Client: The target is an endonuclease domain-containing protein from Methylomonas koyamae, possibly just one domain of it. What is the site like?

Target sequence: MNKYTMQIKSFQIKPLREQLLKEQDGKCALCGFDCEVPCLDHSHFTGRIRGVICRNCNVALGRYENGCVRSGRKDRILDIAKNLSDYLLNERSEIHPVHGKKKRRKARVKNQKSPK

Starting minibinder, 72 residues: SSLEARIRSLPIPEQIERLEAVIVALTAQLFDLMARMASGDGGDPDEDDRELRRLARVHQRYRRMLDRAEAQ

Predicted starting complex, target first:
């Protein structure tokens, strides 16, 4: 099925970005706020355009998706995404022994969650 | 929100595609926020925790929308 699959040329990027942003009332298609520094976003799996999103959403999205690819978890991008909020909102009562030590180390690996 | 309304106006297959994209991006934002909190750059720990939970609840709302769309 290919009716929505059309690879655009480089000169079409700017007009499509402007068109989509107008259709989105100037809002980021992802966060819904006014779209500062609009970016034409696409799926790295299918190549399809998803919409226009603001720079911050674009950077965060790329970091997450590329992180999954680099760690061999490309096929889990959606599964991780679907489960994340329930995981984050469901905490046990135990507190990890390193939590609350004098000043947390700033050099720890990024994205380390509070102990569970 | 206006994003939720725009998504609901689409045919179901397109709703699913958009919701999956939104959920992935909210996941990316949650990981980005958690990374800032872990580095100590987030400032007030109580405010950071409130923002994390707020964003997670937004994520849950879109996750439930996806569930409903997939059930159709």
């Amino acid at each position: 099925m290919n009716k929505y699959t059309m690879q655009i040329k480089s000169f079409q990027i700017k007009p499509l970005r402007e068109q989509l942003l107008k259709e989105q009332d100037g809002k980021c298609a992802l966060c819904g706020f006014d779209c500062e520094v609009p970016c034409l976003d696409h799926s790295h799996f299918t190549g399809r355009i998803r919409g226009v999103i603001c720079r911050n959403c674009n950077v965060a999205l790329g970091r997450y998706e590329n992180g999954c690819v680099r760690s061999g978890r490309k096929d889990r991008i959606l599964d991780i995404a679907k489960n994340l909020s329930d995981y984050l909102l469901n905490e046990r009562s135990e507190i990890h022994p390193v939590h609350g030590k004098k000043k947390r180390r700033k050099a720890r690996v990024k994205n380390q969650k509070s102990p569970k | 929100s206006s994003l939720e309304a725009r998504i609901r106006s689409l045919p179901i297959p397109e709703q699913i595609e958009r919701l999956e994209a939104v959920i992935v991006a909210l996941t990316a934002q949650l990981f980005d926020l958690m990374a800032r909190m872990a580095s100590g750059d987030g400032g007030d720990p109580d405010e950071d925790d409130r923002e994390l939970r707020r964003l997670a609840r937004v994520h849950q709302r879109y996750r439930r929308m996806l569930d409903r769309a997939e059930a159709q």

Consultant: It is mostly helical, with nonpolar residues such as Tyr64, Leu84 and Leu88, charged ones such as Lys82, and a loop carrying Leu30 and Cys31. The binder meets it mainly through helices 2 and 3. All structures and outcomes here are computed predictions, untested by experiment.

Client: What does Q29L do in the opening round?

Consultant: Gln29, on binder helix 2, grazes the target's Cys31, Cys57 and Ala60. Predicted affinity is essentially unchanged, so the start remains the reference, the best design so far. Leucine rests against Cys57, which apparently adds little here.

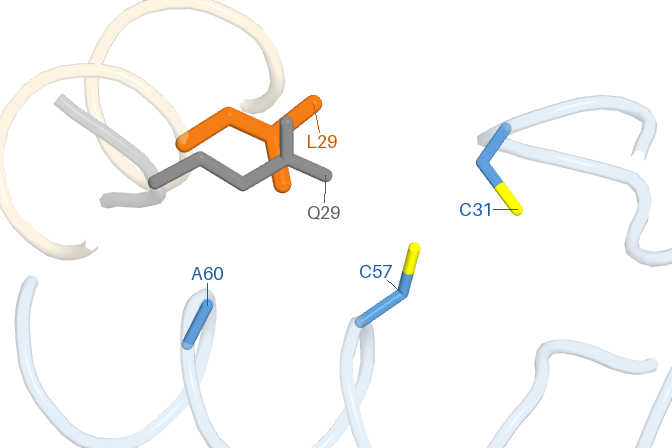
Q29L is shown near target Cys31, Cys57 and Ala60, with the old side chain gray, the new one orange and target residues blue. The close-ups each come from a single predicted structure, whose polar contacts are dashed; the text follows the consensus of the predictions, so the two can differ.

Client: And T27Y with Q60S?

Consultant: Thr27 on helix 2 touches target Tyr64, Ala81 and Leu84 and hydrogen-bonds to the Ala81 backbone. Gln60 on helix 3 bonds to target Asp86 and touches Leu89. The predicted loss is large. The binder cannot be placed reliably; tyrosine may be too bulky, but neither replacement is isolated.

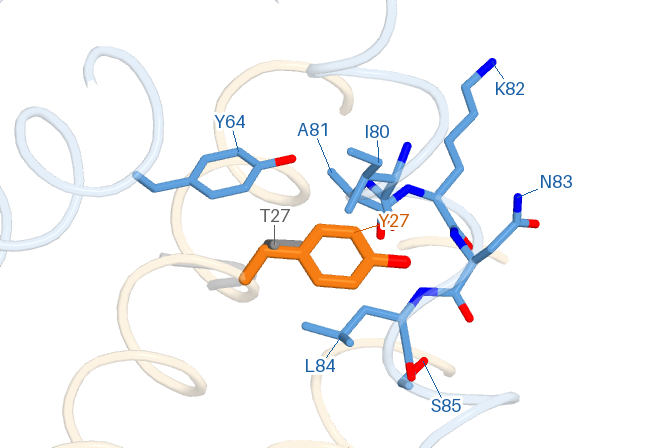
T27Y is overlaid on the reference pose, near target Tyr64, Ala81 and Leu84.

Client: What about A28M?

Consultant: Ala28 on helix 2 sits against target Ala60, Leu61 and Tyr64. Methionine is predicted to weaken binding. Its placement is uncertain, but a long side chain probably lacks room there.

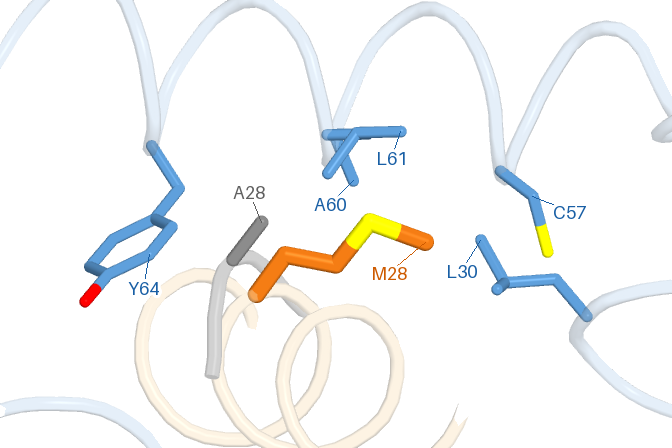
A28M is shown with target Ala60, Leu61 and Tyr64.

Client: How does H59L fare?

Consultant: His59 on helix 3 lies against target Ser85, hydrogen-bonding to it and to the Ala81 backbone. This is a predicted gain and becomes the reference. Leucine contacts target Leu84 and Ser85, while binder Ile23 gains Leu78 and Lys82, and Ala56 gains Leu88. Better nonpolar packing seems to outweigh the lost hydrogen bonds, including that of binder Thr27.

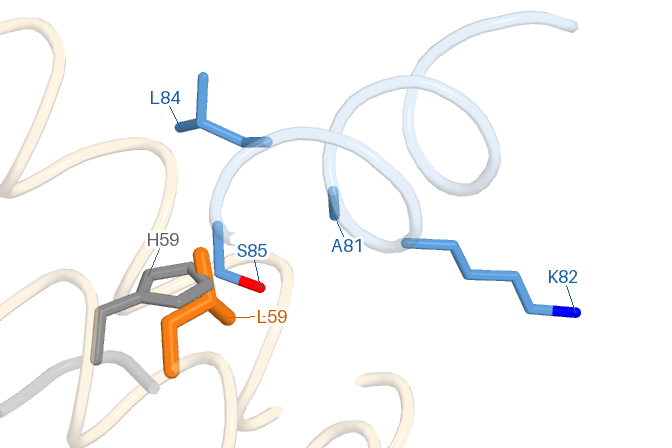
H59L is shown with target Ala81, Leu84 and Ser85.

Client: What follows from A21R and A25G?

Consultant: On helix 2, Ala21 touches target Arg50, and Ala25 touches target Leu30. Predicted affinity is higher, and both are carried forward. Arg21 still meets Arg50, Gly25 only skims target Leu30 and Leu61, and binder Ala28 regains contact with Ala60. Glycine may let the helix settle differently, but the contacts give no clear explanation.

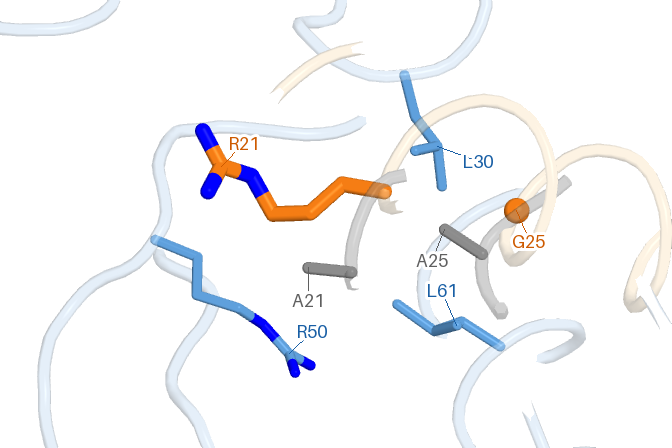
A25G and A21R are shown with target Leu30, Arg50 and Leu61.

Client: And L30I with L59H?

Consultant: The binder's own Leu30, on helix 2, touches target Leu84 and Leu88; Leu59 touches Leu84 and Ser85. The variant is a poorer predicted binder. Ile30 loses Leu88, while histidine restores the earlier hydrogen bonds and undoes the extra packing by binder Ile23 and Ala56. That suggests packing matters more here, though either replacement could contribute.

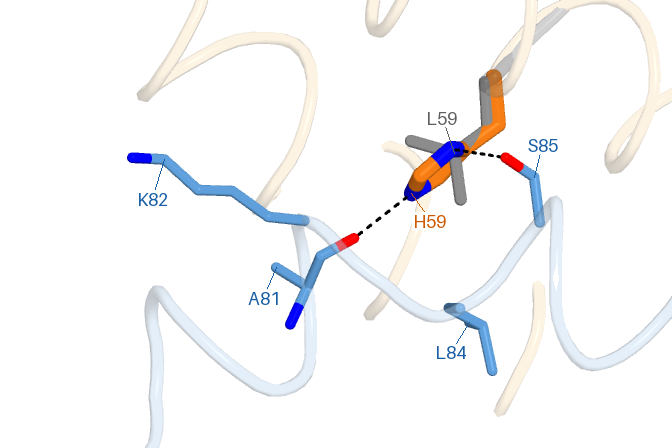
L59H is shown with target Ala81, Leu84 and Ser85.

Client: What about V22Q with Q29L?

Consultant: Val22 on helix 2 has only faint contact with target Leu30, as Gln29 does with Cys31, Cys57 and Ala60. A large predicted gain makes this the reference. Gln22 hydrogen-bonds to the target's Leu30 backbone, and Leu29 nestles against Leu30, Cys31 and Cys57. Since Q29L alone changed little earlier, the gain may come from Gln22, or from leucine fitting better in this altered binder.

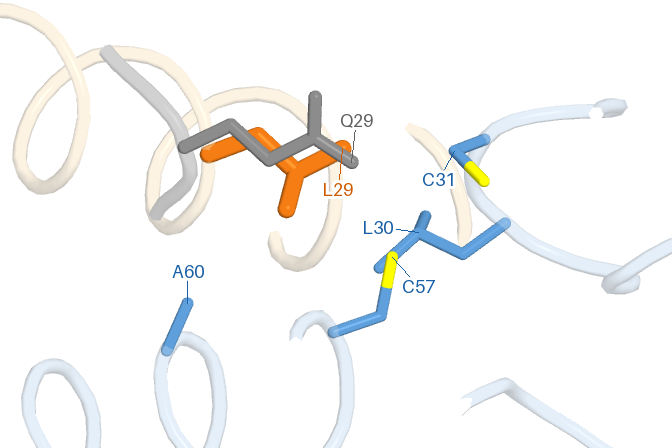
Q29L is shown with target Leu30, Cys31, Cys57 and Ala60.

Client: How do L30T and E70M compare?

Consultant: Binder Leu30 contacts target Leu84 and Leu88, and Glu70 on helix 3 forms a salt bridge with Lys82. Predicted binding holds level, and the reference stays. Thr30 keeps only Leu84, and Met70 finds no lasting partner. The lost contacts may be dispensable, or offset as binder Thr27 regains its hydrogen bond and Leu66 its contact with Lys82.

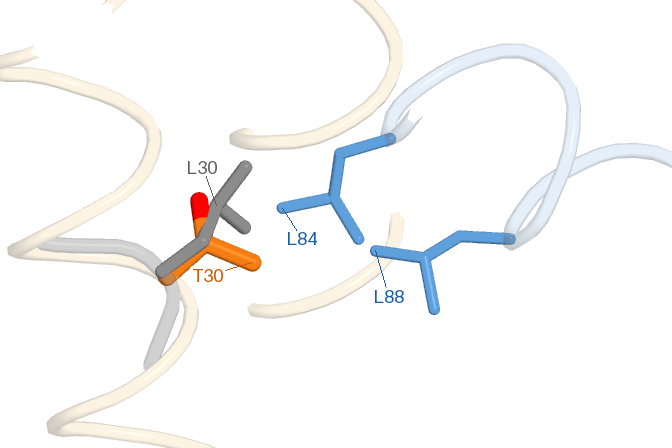
L30T is shown with target Leu84 and Leu88.

Client: And I23L?

Consultant: Ile23 on helix 2 touches target Leu78, Ala81 and Lys82. Predicted affinity hardly moves, so isoleucine stays. Leucine retains Ala81 and Lys82, which seems sufficient.

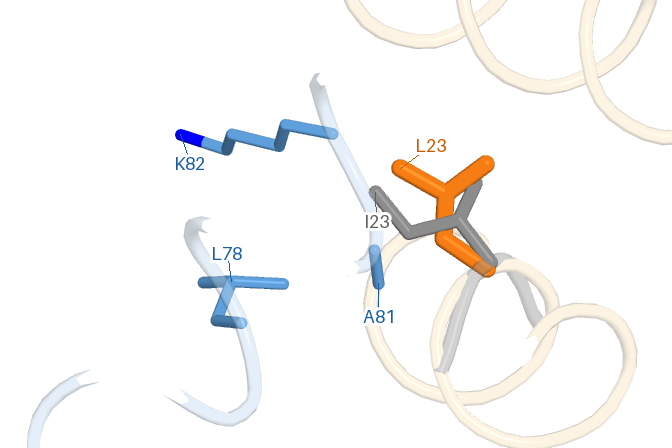
I23L is shown with target Leu78, Ala81 and Lys82.

Client: What happens with R18Y and R63W?

Consultant: Arg18 on helix 2 brushes target Ala29. Arg63 on helix 3 lies along Lys82 and hydrogen-bonds to its backbone. The pair is predicted to weaken binding greatly. Tyr18 makes no stable contact, Trp63 merely grazes Lys82 and Asp86, and binder Gln22 loses its hydrogen bond too. Losing those backbone bonds is a plausible cause, though the replacements are not separated.

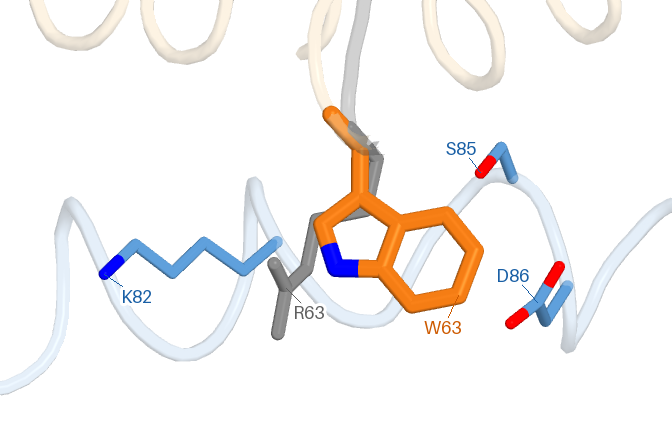
R63W is shown with target Lys82, Ser85 and Asp86.

Client: What does L30I do alone?

Consultant: Binder Leu30 rests on target Leu84 and Leu88. There is no appreciable predicted change, and the reference stands. Isoleucine reaches the same residues, suggesting that histidine was the liability in the earlier round with L59H.

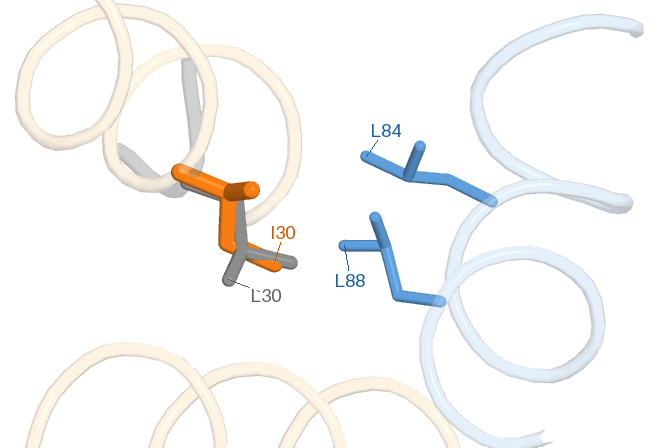
L30I is shown with target Leu84 and Leu88.

Client: And Q22I with F31I?

Consultant: Gln22 bonds to the target's Leu30 backbone, while Phe31 on helix 2 spans Tyr64, Ile80 and Leu84. Predicted affinity is much lower. Ile22 only skims target Ala29 and Leu30, and Ile31 keeps just Tyr64. Isoleucine has neither glutamine's amide nor the ring's reach, and either lack could matter.

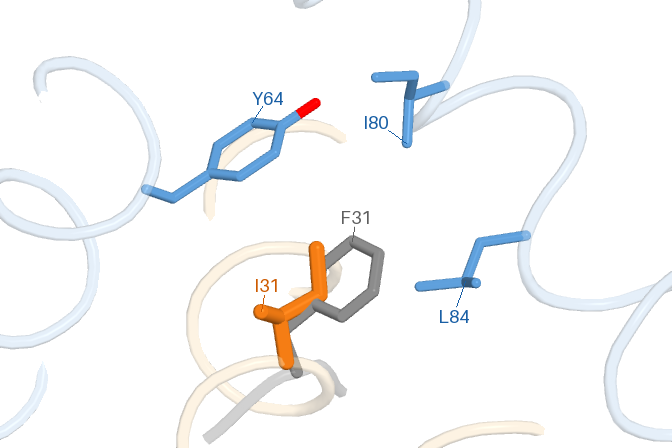
F31I is shown with target Tyr64, Ile80 and Leu84.

Client: What about L26K with L30I?

Consultant: Leu26 on helix 2 touches target Leu30, and binder Leu30 touches Leu84 and Leu88. Predicted binding is similar, so neither is kept. Ile30 preserves those contacts, and Lys26 bonds to the target's Leu30 backbone as Gln22 lets go. One hydrogen-bond donor may be standing in for another.

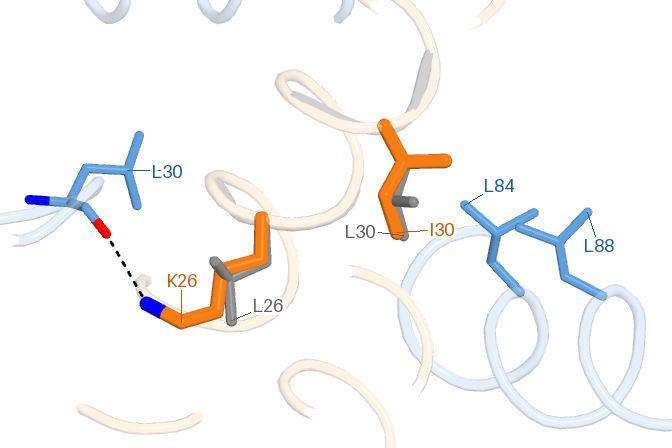
L30I and L26K are shown with target Leu30, Leu84 and Leu88.

Client: How does the round with E20M and L29F go?

Consultant: Glu20 on helix 2 touches target Leu78, and Leu29 meets Leu30, Cys31 and Cys57. This is a far poorer predicted binder. Met20 touches Leu78 and Lys82, but binder Ile23 loses both, Arg21 leaves Arg50, and Phe29 has no persistent contact. The ring may be too large for leucine's place, though methionine could share the blame.

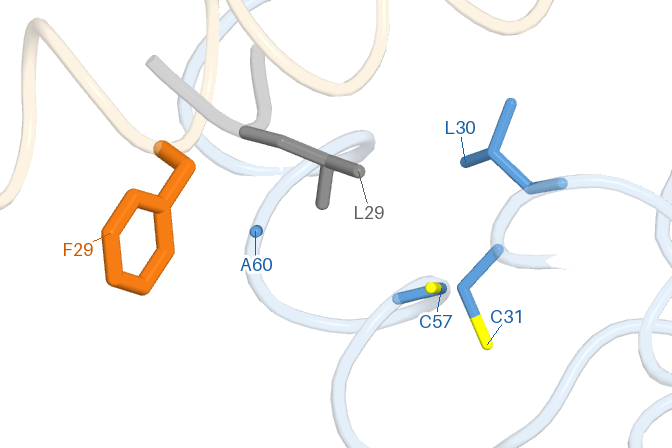
L29F is shown with target Leu30, Cys31, Cys57 and Ala60.

Client: And S2P with A56I?

Consultant: Ser2 on helix 1 has no regular target partner; Ala56 on helix 3 touches Leu88 and Leu89. Predicted affinity stays about even, leaving the reference in place. Pro2 also stays clear. Ile56 adds target Ser85, perhaps offset by contacts lost at binder Ile23 and Leu30.

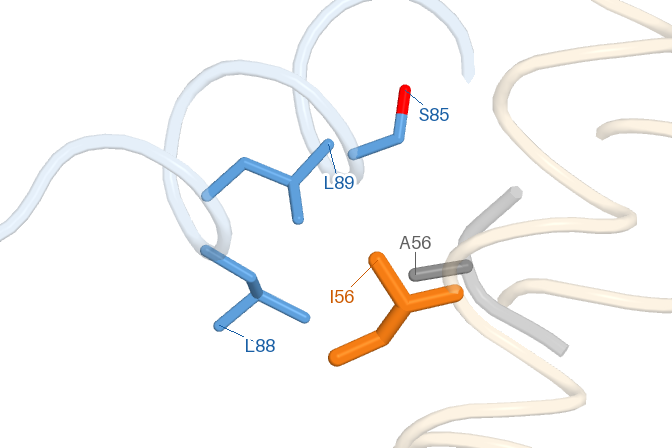
A56I is shown with target Ser85, Leu88 and Leu89.

Client: What do Q22A and L29Q do?

Consultant: Gln22 bonds to the target's Leu30 backbone, and Leu29 sits against Leu30, Cys31 and Cys57. The result is a large predicted loss. Alanine cannot supply that bond, and Gln29 only brushes the patch. Together they probably loosen the hold on the target's loop.

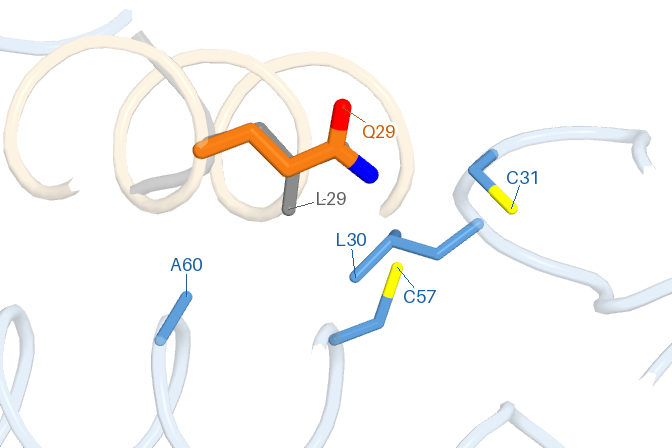
L29Q is shown with target Leu30, Cys31, Cys57 and Ala60.

Client: And Q22H with R63M?

Consultant: Gln22 and Arg63 bond to the target backbone at Leu30 and Lys82, respectively. Predicted affinity falls sharply. His22 grazes target Ala29 and Leu30, and Met63 still lies against Lys82, but both bonds disappear. Contact alone seems a poor substitute, though each replacement's share is unknown.

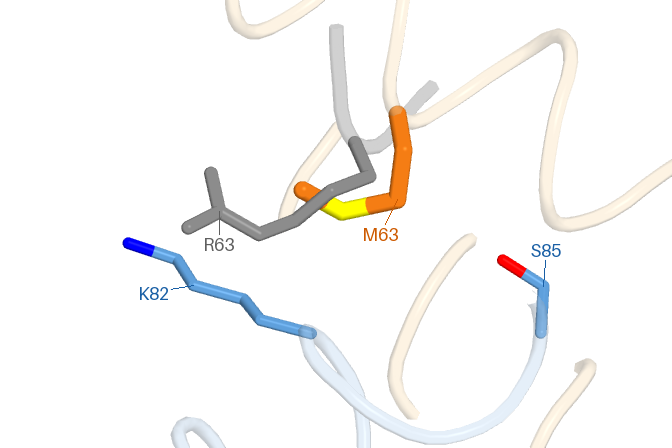
R63M is shown with target Lys82 and Ser85.

Client: Which design comes out best overall?

Consultant: The one carrying A21R, V22Q, A25G, Q29L and H59L. It is a far better predicted binder than the start, with a confidently modelled interface.

Its sequence: SSLEARIRSLPIPEQIERLERQIVGLTALLFDLMARMASGDGGDPDEDDRELRRLARVLQRYRRMLDRAEAQ

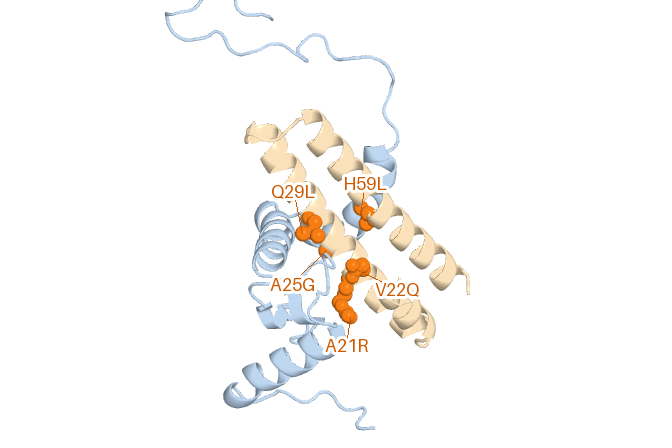
The final complex shows the target in pale blue and the binder in pale orange, with side chains that differ from the start as orange spheres.

Client: So what does this target want from a binder?

Consultant: The predictions favor a largely nonpolar core, with binder Val24, Thr27, Ala28 and Phe31 around target Tyr64. At binder position 59 they prefer leucine against target Leu84 to a hydrogen-bonding histidine, the only gain traced to a single replacement.

They also favor Leu29 against target Leu30, Cys31 and Cys57, and donors that reach the target backbone: Gln22, or perhaps Lys26, at Leu30, and Arg63 at Lys82. Those preferences, like the one for Arg21 with Gly25, rest on paired replacements. Binder positions 23, 30, 56 and 70 appear more tolerant.

The predictions argue against bulk at binder position 28 and, less certainly, against large rings at 27 and 29, shrinking Phe31, or giving up the backbone hydrogen bonds from 22 and 63 without a substitute.